Mutating an antibody Fv against the protease Prp

The starting design is an antibody Fv that sits across a helix and neighbouring strands of the ribosomal processing cysteine protease Prp from Eubacteriales. All structures and binding effects here are computed, not measured.

Target sequence: MISVIFQRKEEKIVSFNISGHAESVDEGYDLVCCAVSAISITIANGITEILNIDAPTKVKDGFLSLCLEGISKAKVEECQVLLETMLLGLKNVEYSYGDYINIIVEEV

Starting design: VH: QVQLVQSGAEVKKPGASVKVSCKAFGYTSTLYRMHWVRQAPGQGLEWVGWILMLNGLTNYAQKFQGRVTMTRDTSISTAYMELSRLRSDDTAVYYCAREHLEYNGLDIWGQGTMVTVSS VL: DIQMTQSPSSVSASVGDRVTIACRASESIIRALNWYQQRPGKAPQLLIYAASNLVSGVPSRFSGSGSGTDFTLTINSLQPEDFATYYCQQFYGSSWTFGGGTKLEIK

Backbone model:
């Protein structure tokens, strides 16, 4: 199962962490993992490459995280459309494939 | 204002079917899953299932597989739950409830529909 | 399905008391747990989401804690309006389960 954790502070999304594998198929191409990767990597790249915000990110097999710690409030605000869109997109995947992905939003 | 309004109370005989409606007001219902939860008199909450309002995808509790059908009409923002082959232990209040997009919890509940199954 | 076991099934307490209600999942649900309050004759209301986060407008005397399989709801300084039945509910995966409920009675 893919575990997705978003963290909010003062109503703003300030981080996300994605880990695990969906295991929706036995052969090496997992459609749920592909959908999650496409949405999350696109949004992460939107923040770093389009908005030019130097947000700490980690990427490795079965793991992606992004954190806005140390980023100015103005730049955090610029990320919100992208981060809210990511949350909504992943919720749509969870609604259809809820046995393979779990999303939690936490307050910090 | 956001609210869910359900159809009125029903009295049915064993072996019949019942169809309960739930109309959504004040929000875009297609973005949400609608859940059905029942409560027998003096008993706890029992999850029946959900329907994704956008495309009609459903998931039912195993106990109700083969007896429950959830549908929706997006043009009037209305969800339906039909329970067939009724028996006396199906007597309960049936609630519809909206799943909040972030909480993964039921934040808006209908008023409930009493379904009584008696011979 | 993931089973949710609540304890106690009922508890009597006085106004001003601290009350703790337990909920146990049959397997790890990480933090995918919600708490509801149901007053007599009313629909349930969501109190706490993701184990520990208060829904907007819920009094701060309510708190939730736990992770994995063991969770608690705590009410500090019990008030007369807290007389209700409390349910936990898991959302780990597409099939949901409620606990059996804990009825809180005011002495």
């Amino acid at each position: 199962m893919i575990s997705v954790i978003f963290q909010r502070k003062e109503e703003k999304i300030v981080s996300f962490n994605i880990s695990g594998h969906a295991e929706s198929v036995d052969e090496g191409y997992d459609l749920v993992c592909c959908a999650v990767s496409a949405i999350s990597i696109t949004i992460a790249n939107g923040i770093t490459e389009i908005l030019n915000i130097d947000a700490p990110t980690k990427v490795k097999d079965g793991f992606l995280s992004l954190c806005l710690e140390g980023i100015s409030k103005a730049k955090v605000e610029e990320c919100q459309v992208l981060l809210e869109t990511m949350l909504l997109g992943l919720k749509n995947v969870e609604y259809s494939y809820g046995d393979y992905i779990n999303i939690i939003v936490e307050e910090v | 204002q956001v609210q869910l309004v359900q159809s009125g109370a029903e009295v049915k005989k064993p072996g019949a079917s019942v169809k309960v409606s739930c109309k959504a007001f004040g929000y875009t219902s297609t973005l949400y899953r609608m859940h059905w939860v029942r409560q027998a008199p003096g008993q706890g909450l029992e999850w029946v299932g959900w329907i994704l309002m956008l495309n009609g995808l459903t998931n039912y509790a195993q106990k109700f597989q083969g007896r429950v059908t959830m549908t929706r009409d997006t043009s009037i923002s209305t969800a339906y739950m039909e329970l067939s082959r009724l028996r006396s232990d199906d007597t309960a209040v049936y609630y519809c409830a909206r799943e909040h997009l972030e909480y993964n919890g039921l934040d808006i509940w209908g008023q409930g529909t009493m379904v009584t199954v008696s011979s | 399905d993931i089973q949710m076991t609540q304890s106690p099934s009922s508890v009597s307490a006085s106004v001003g008391d601290r009350v703790t209600i337990a909920c146990r999942a049959s397997e790890s649900i990480i933090r995918a747990l919600n708490w509801y309050q149901q007053r007599p004759g009313k629909a349930p209301q969501l109190l706490i989401y993701a184990a520990s986060n208060l829904v907007s407008g819920v009094p701060s005397r309510f708190s939730g804690s736990g992770s994995g399989t063991d969770f608690t709801l705590t009410i500090n300084s019990l008030q007369p309006e807290d007389f209700a039945t409390y349910y936990c509910q898991q959302f780990y995966g597409s099939s949901w389960t409620f606990g059996g409920g804990t009825k809180l009675e005011i002495k």

Numbering is sequential along each chain. Heavy-chain loops gather around the target's helical Lys91 and Tyr95 and reach its Arg8. Light-chain loops follow the target from Gly98 along the strand ending in Glu106 and Glu107. Each trial mutates the baseline, the best design so far, and its mutations are dropped unless noted.

1. Is it correct that light-chain R31E+N53D outperforms the baseline? Prediction: No, it falls far short. Originally, Arg31 forms a salt bridge with target Glu106, and Asn53 hydrogen-bonds to the backbone of target Glu107. The variant cannot be placed reliably, plausibly because its new carboxylates repel this acidic patch.

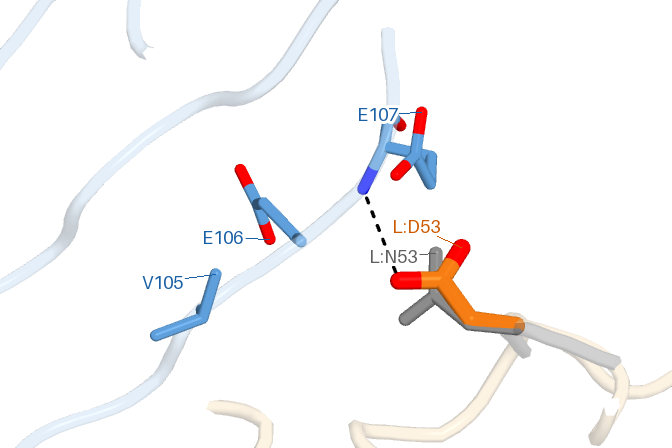
Light-chain N53D is shown with the old side chain gray, the new one orange, and target Val105, Glu106 and Glu107 blue. The close-ups each come from a single predicted structure, whose polar contacts are dashed; the text follows the consensus of the predictions, so the two can differ.

2. Does light-chain Y49R+S94T leave binding intact? Prediction: No, it severely impairs modelled binding. Framework Tyr49 only grazes the target, whereas Ser94 hydrogen-bonds to target Gly98 and Asp99. No dependable arrangement emerges afterwards. Branched threonine may fit poorly against that loop, but this trial cannot separate the mutations.

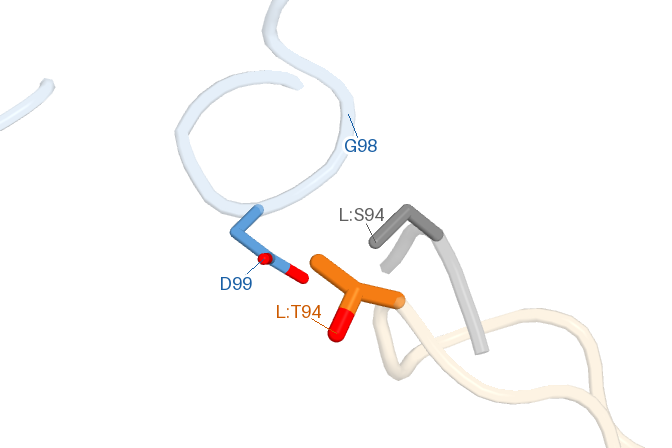
Light-chain S94T is overlaid on the earlier design's pose beside target Gly98 and Asp99.

3. Would heavy-chain L31F + light-chain S94R bind better or worse than the baseline? Prediction: Better, and both mutations carry forward. Leu31 only brushes target Tyr95, while Phe31 lies against Leu88, Lys91, Asn92 and Tyr95 of the helix. Heavy-chain Leu101 also gains contact with target Lys91. Arg94 gives up serine's hydrogen bonds but still rests on target Gly98 and Asp99. Broader helix coverage may help, though neither mutation can take sole credit.

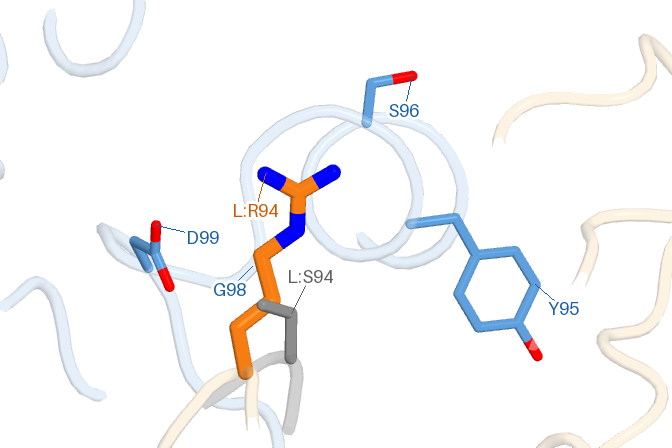
Light-chain S94R appears with target Tyr95, Ser96, Gly98 and Asp99.

4. Does heavy-chain L57H compromise binding? Prediction: No, expected binding is about the same. Leucine and histidine both skim target Tyr95 and Ser96, so the added polarity probably has little to disturb.

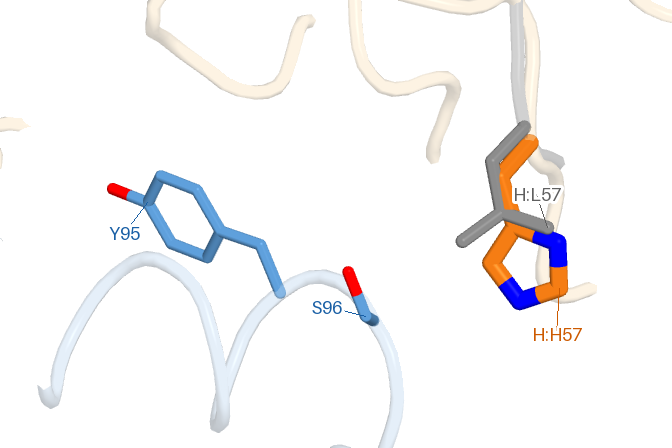
Heavy-chain L57H appears beside target Tyr95 and Ser96.

5. Is it fair to say that light-chain G93A beats the baseline? Prediction: No, it performs on par. Gly93 scarcely reaches target Gly98, and alanine makes no lasting target contact, so its methyl group apparently adds nothing.

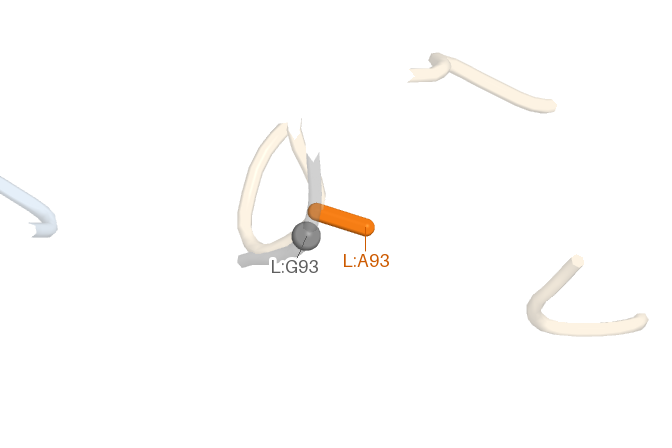
Light-chain G93A is shown with no target residue close enough to draw.

6. Does light-chain F91Y preserve binding? Prediction: No, computed binding is far weaker. Phe91 presses against target Ile104, and its backbone hydrogen-bonds to target Asn102. With tyrosine, the complex has no convincing arrangement. Only a hydroxyl is added, suggesting a snug site with no room or partner for a polar group.

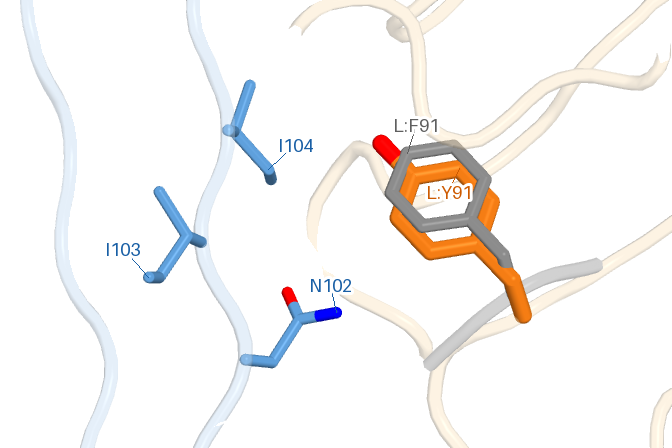
Light-chain F91Y appears with target Asn102, Ile103 and Ile104.

7. Would heavy-chain E102D bind better or worse? Prediction: Better, and it joins the baseline. Glu102 forms a salt bridge with target Arg8 but lies near the target's like-charged Glu84. Shorter aspartate keeps the bridge and the contact with target Val105, leaves Leu87 and Glu84, and nestles against Arg8. Reduced repulsion may explain the gain. Heavy-chain Leu57 also settles onto target Tyr95, and light-chain Ala32 onto target Ile104.

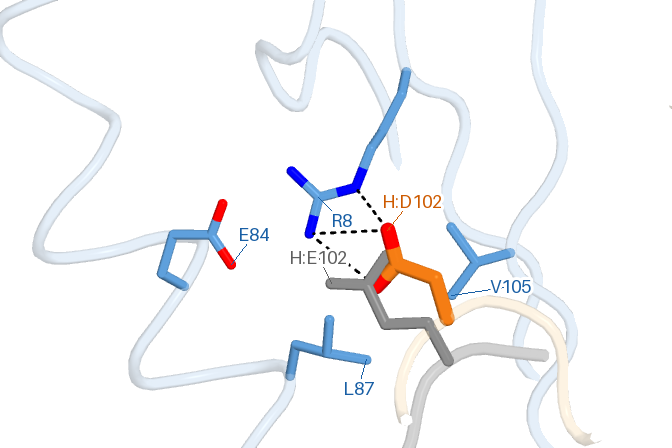
Heavy-chain E102D appears among target Arg8, Glu84, Leu87 and Val105.

8. Is binding compromised by light-chain Y49R alone? Prediction: No, it is essentially unchanged. Arginine replaces tyrosine's glancing contacts with a hydrogen bond to the backbone of target Val105. Perhaps offsetting this, heavy-chain Asp102 loses packing against target Arg8 and Val105 and nears Glu84. This points toward S94T as the problem in trial 2, although the baseline differs.

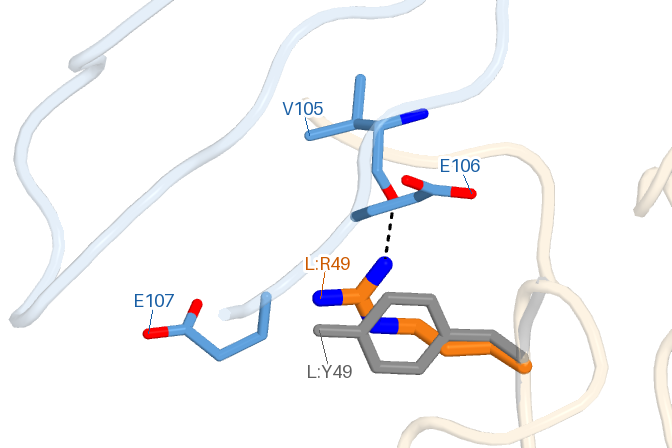
Light-chain Y49R appears beside target Val105, Glu106 and Glu107.

9. Is it correct that heavy-chain R33N+L57V outperforms the baseline? Prediction: No, it does far worse. Arg33 and Leu57 both lean on target Tyr95, and the variant has no reliable placement. Both replacements are shorter and may leave that ring poorly enclosed.

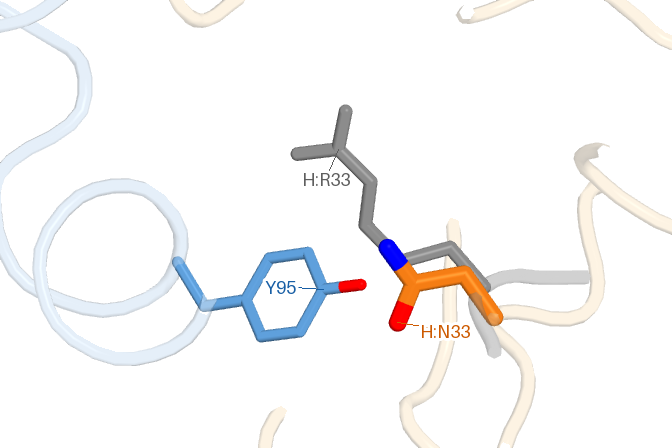
Heavy-chain R33N appears next to target Tyr95.

10. Does heavy-chain D102R leave binding intact? Prediction: No, modelled binding drops sharply. Aspartate pairs with target Arg8, whereas the arginine variant finds no dependable fit. Positive charge facing positive charge is a likely cause, since both acidic residues form the salt bridge here.

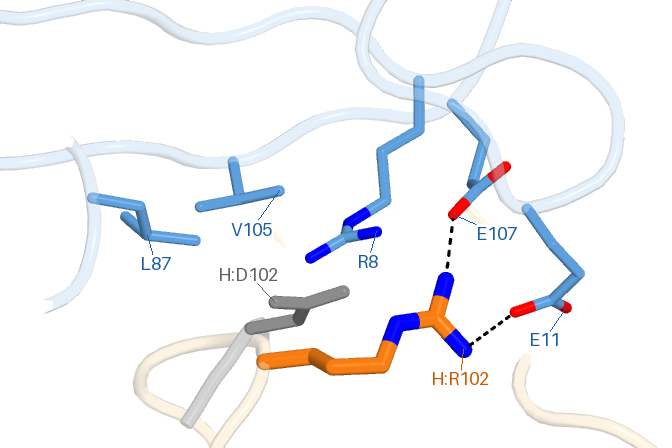
Heavy-chain D102R appears with target Arg8, Glu11, Leu87, Val105 and Glu107.

11. Would heavy-chain F31Y+L57W bind better or worse than the baseline? Prediction: Worse. Trp57 keeps leucine's contact with target Tyr95 and adds Ser96, but Tyr31 loses phenylalanine's steady hold on the helix. The hydroxyl may be hard to accommodate, although tryptophan's bulk could also contribute.

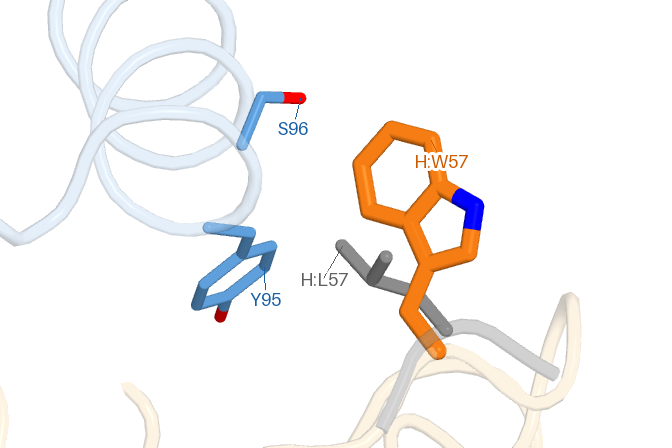
Heavy-chain L57W appears beside target Tyr95 and Ser96.

12. Does heavy-chain F31L + light-chain N53S compromise binding? Prediction: No, expected binding holds about level. Leu31 surrenders most of the ring's helix contacts. Ser53 keeps the hydrogen bond to the backbone of target Glu107, while light-chain Ala50 takes over packing against target Glu106. Heavy-chain Asp102 loses packing against target Arg8. The contacts do not readily explain why these losses cost so little.

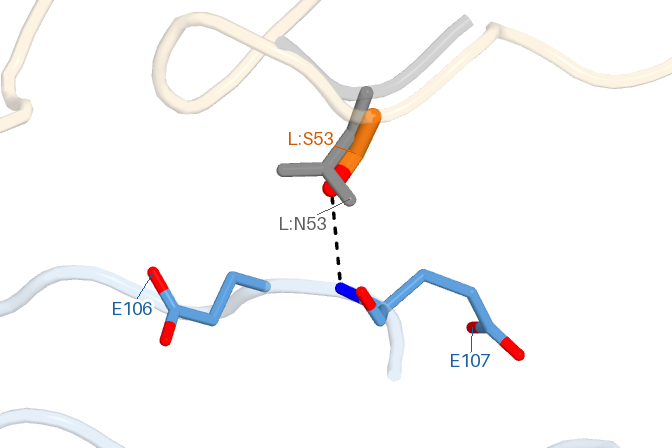
Light-chain N53S appears with target Glu106 and Glu107.

13. Is it fair to say that heavy-chain L52I improves on the baseline? Prediction: No, it is far worse. Leu52 rests against target Tyr95, and its isomer yields no trustworthy complex. Isoleucine branches closer to the backbone, so shape appears to matter beyond hydrophobicity.

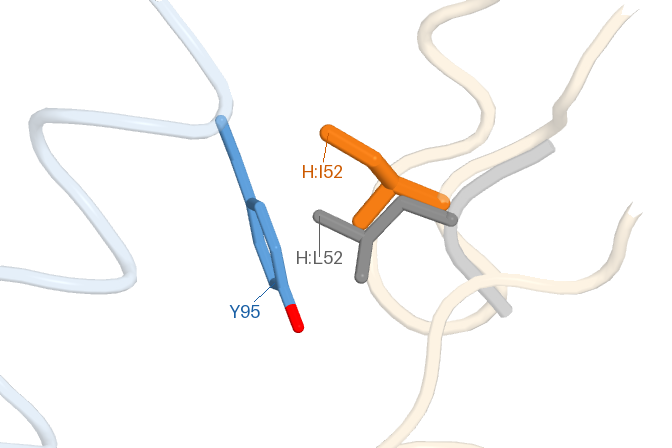
Heavy-chain L52I appears next to target Tyr95.

14. Does heavy-chain L101V + light-chain Y49W preserve binding? Prediction: No, computed binding weakens. Val101 retains leucine's packing and backbone hydrogen bond with target Lys91 but no longer reaches Leu88. Trp49 covers target Val105 to Glu107 more closely than tyrosine, while light-chain Ala32 loses target Ile104. The lost hydrophobic contacts may outweigh the additions.

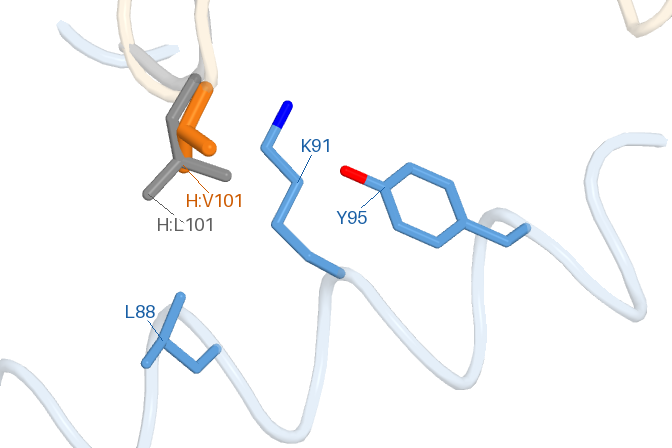
Heavy-chain L101V appears with target Leu88, Lys91 and Tyr95.

15. Would light-chain Y49F+A50V bind better or worse? Prediction: Far worse. Both original residues merely skim the target strand, whereas Phe49 meets its Glu107 and Val50 its Ile104. Heavy-chain Asp102 loses packing against target Arg8, but that also happens in neutral trials, so the contacts leave this drop unexplained.

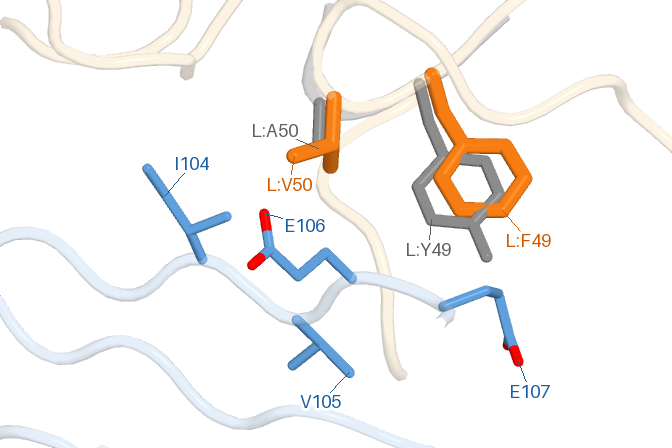
Light-chain Y49F+A50V appears along target Ile104, Val105, Glu106 and Glu107.

16. Is binding compromised by heavy-chain N104Y? Prediction: Yes, severely. Asn104 hydrogen-bonds to target Lys91 and the backbone of target Ile103. The tyrosine variant has no well-defined placement, probably because a large ring cannot reproduce those bonds in the same space.

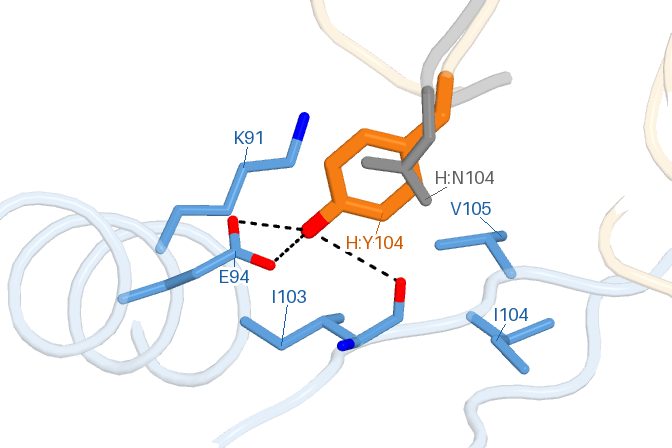
Heavy-chain N104Y appears among target Lys91, Glu94, Ile103, Ile104 and Val105.

17. Is it correct that heavy-chain T30N+L101F outperforms the baseline? Prediction: Yes, and both mutations are kept. Phe101 preserves leucine's contacts with target Leu88 and Lys91, including the backbone hydrogen bond, and extends to Leu87. Neither Thr30 nor Asn30 steadily touches the target. Wider hydrophobic packing is a plausible reason, although L101F is not tested alone.

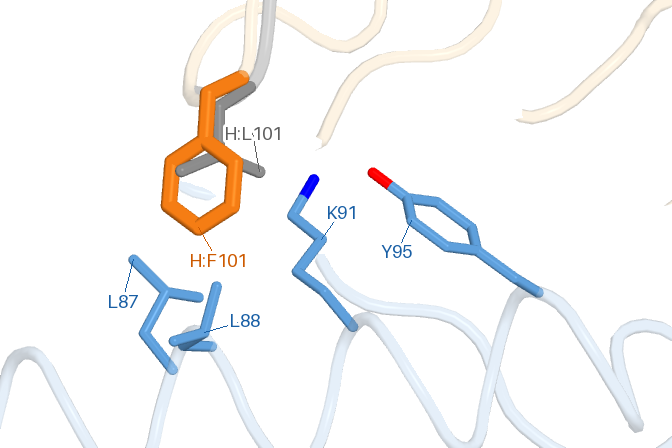
Heavy-chain L101F appears with target Leu87, Leu88, Lys91 and Tyr95.

The best design overall carries heavy-chain T30N+L31F+L101F+E102D and light-chain S94R. It is predicted to bind far better than the start, with a confidently modelled interface.

Final design: VH: QVQLVQSGAEVKKPGASVKVSCKAFGYTSNFYRMHWVRQAPGQGLEWVGWILMLNGLTNYAQKFQGRVTMTRDTSISTAYMELSRLRSDDTAVYYCAREHFDYNGLDIWGQGTMVTVSS VL: DIQMTQSPSSVSASVGDRVTIACRASESIIRALNWYQQRPGKAPQLLIYAASNLVSGVPSRFSGSGSGTDFTLTINSLQPEDFATYYCQQFYGRSWTFGGGTKLEIK

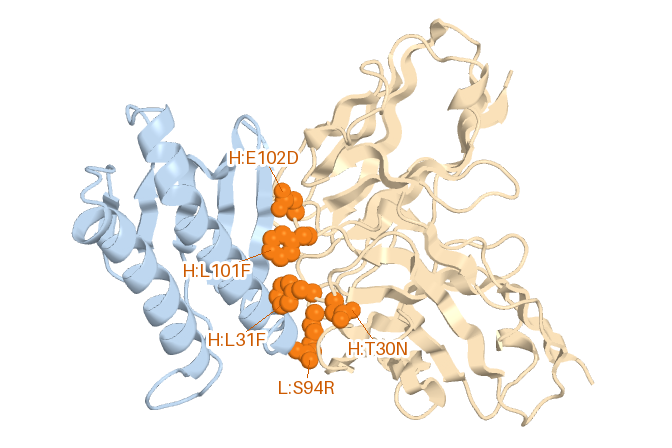
The whole final complex shows the target in pale blue, the binder in pale orange, and side chains that differ from the start as orange spheres.

What does this target want from a binder? On its helix, the predictions favor well-fitted hydrophobic cover: heavy-chain Phe101 over target Leu87, Leu88 and Lys91, and heavy-chain Phe31, Arg33, Trp50, Leu52 and Leu57 around target Tyr95. The case for Phe31 is less certain, since reverting it alongside light-chain N53S changes little. They also favor a short acid at heavy-chain 102 facing target Arg8, and a compact hydrogen-bonding residue at heavy-chain 104 facing target Lys91.

Along the strand, the predictions favor light-chain Phe91 against target Ile104, with a positive charge at light-chain 31 and a neutral polar residue at light-chain 53 near the target's glutamates. They argue against like charges across the interface, a hydroxyl on light-chain Phe91, isoleucine at heavy-chain 52 and a bulky ring at heavy-chain 104. Paired mutations also caution against shortening the side chains on the helix, or adding hydrophobic bulk at light-chain 49 and 50 merely to gain contact.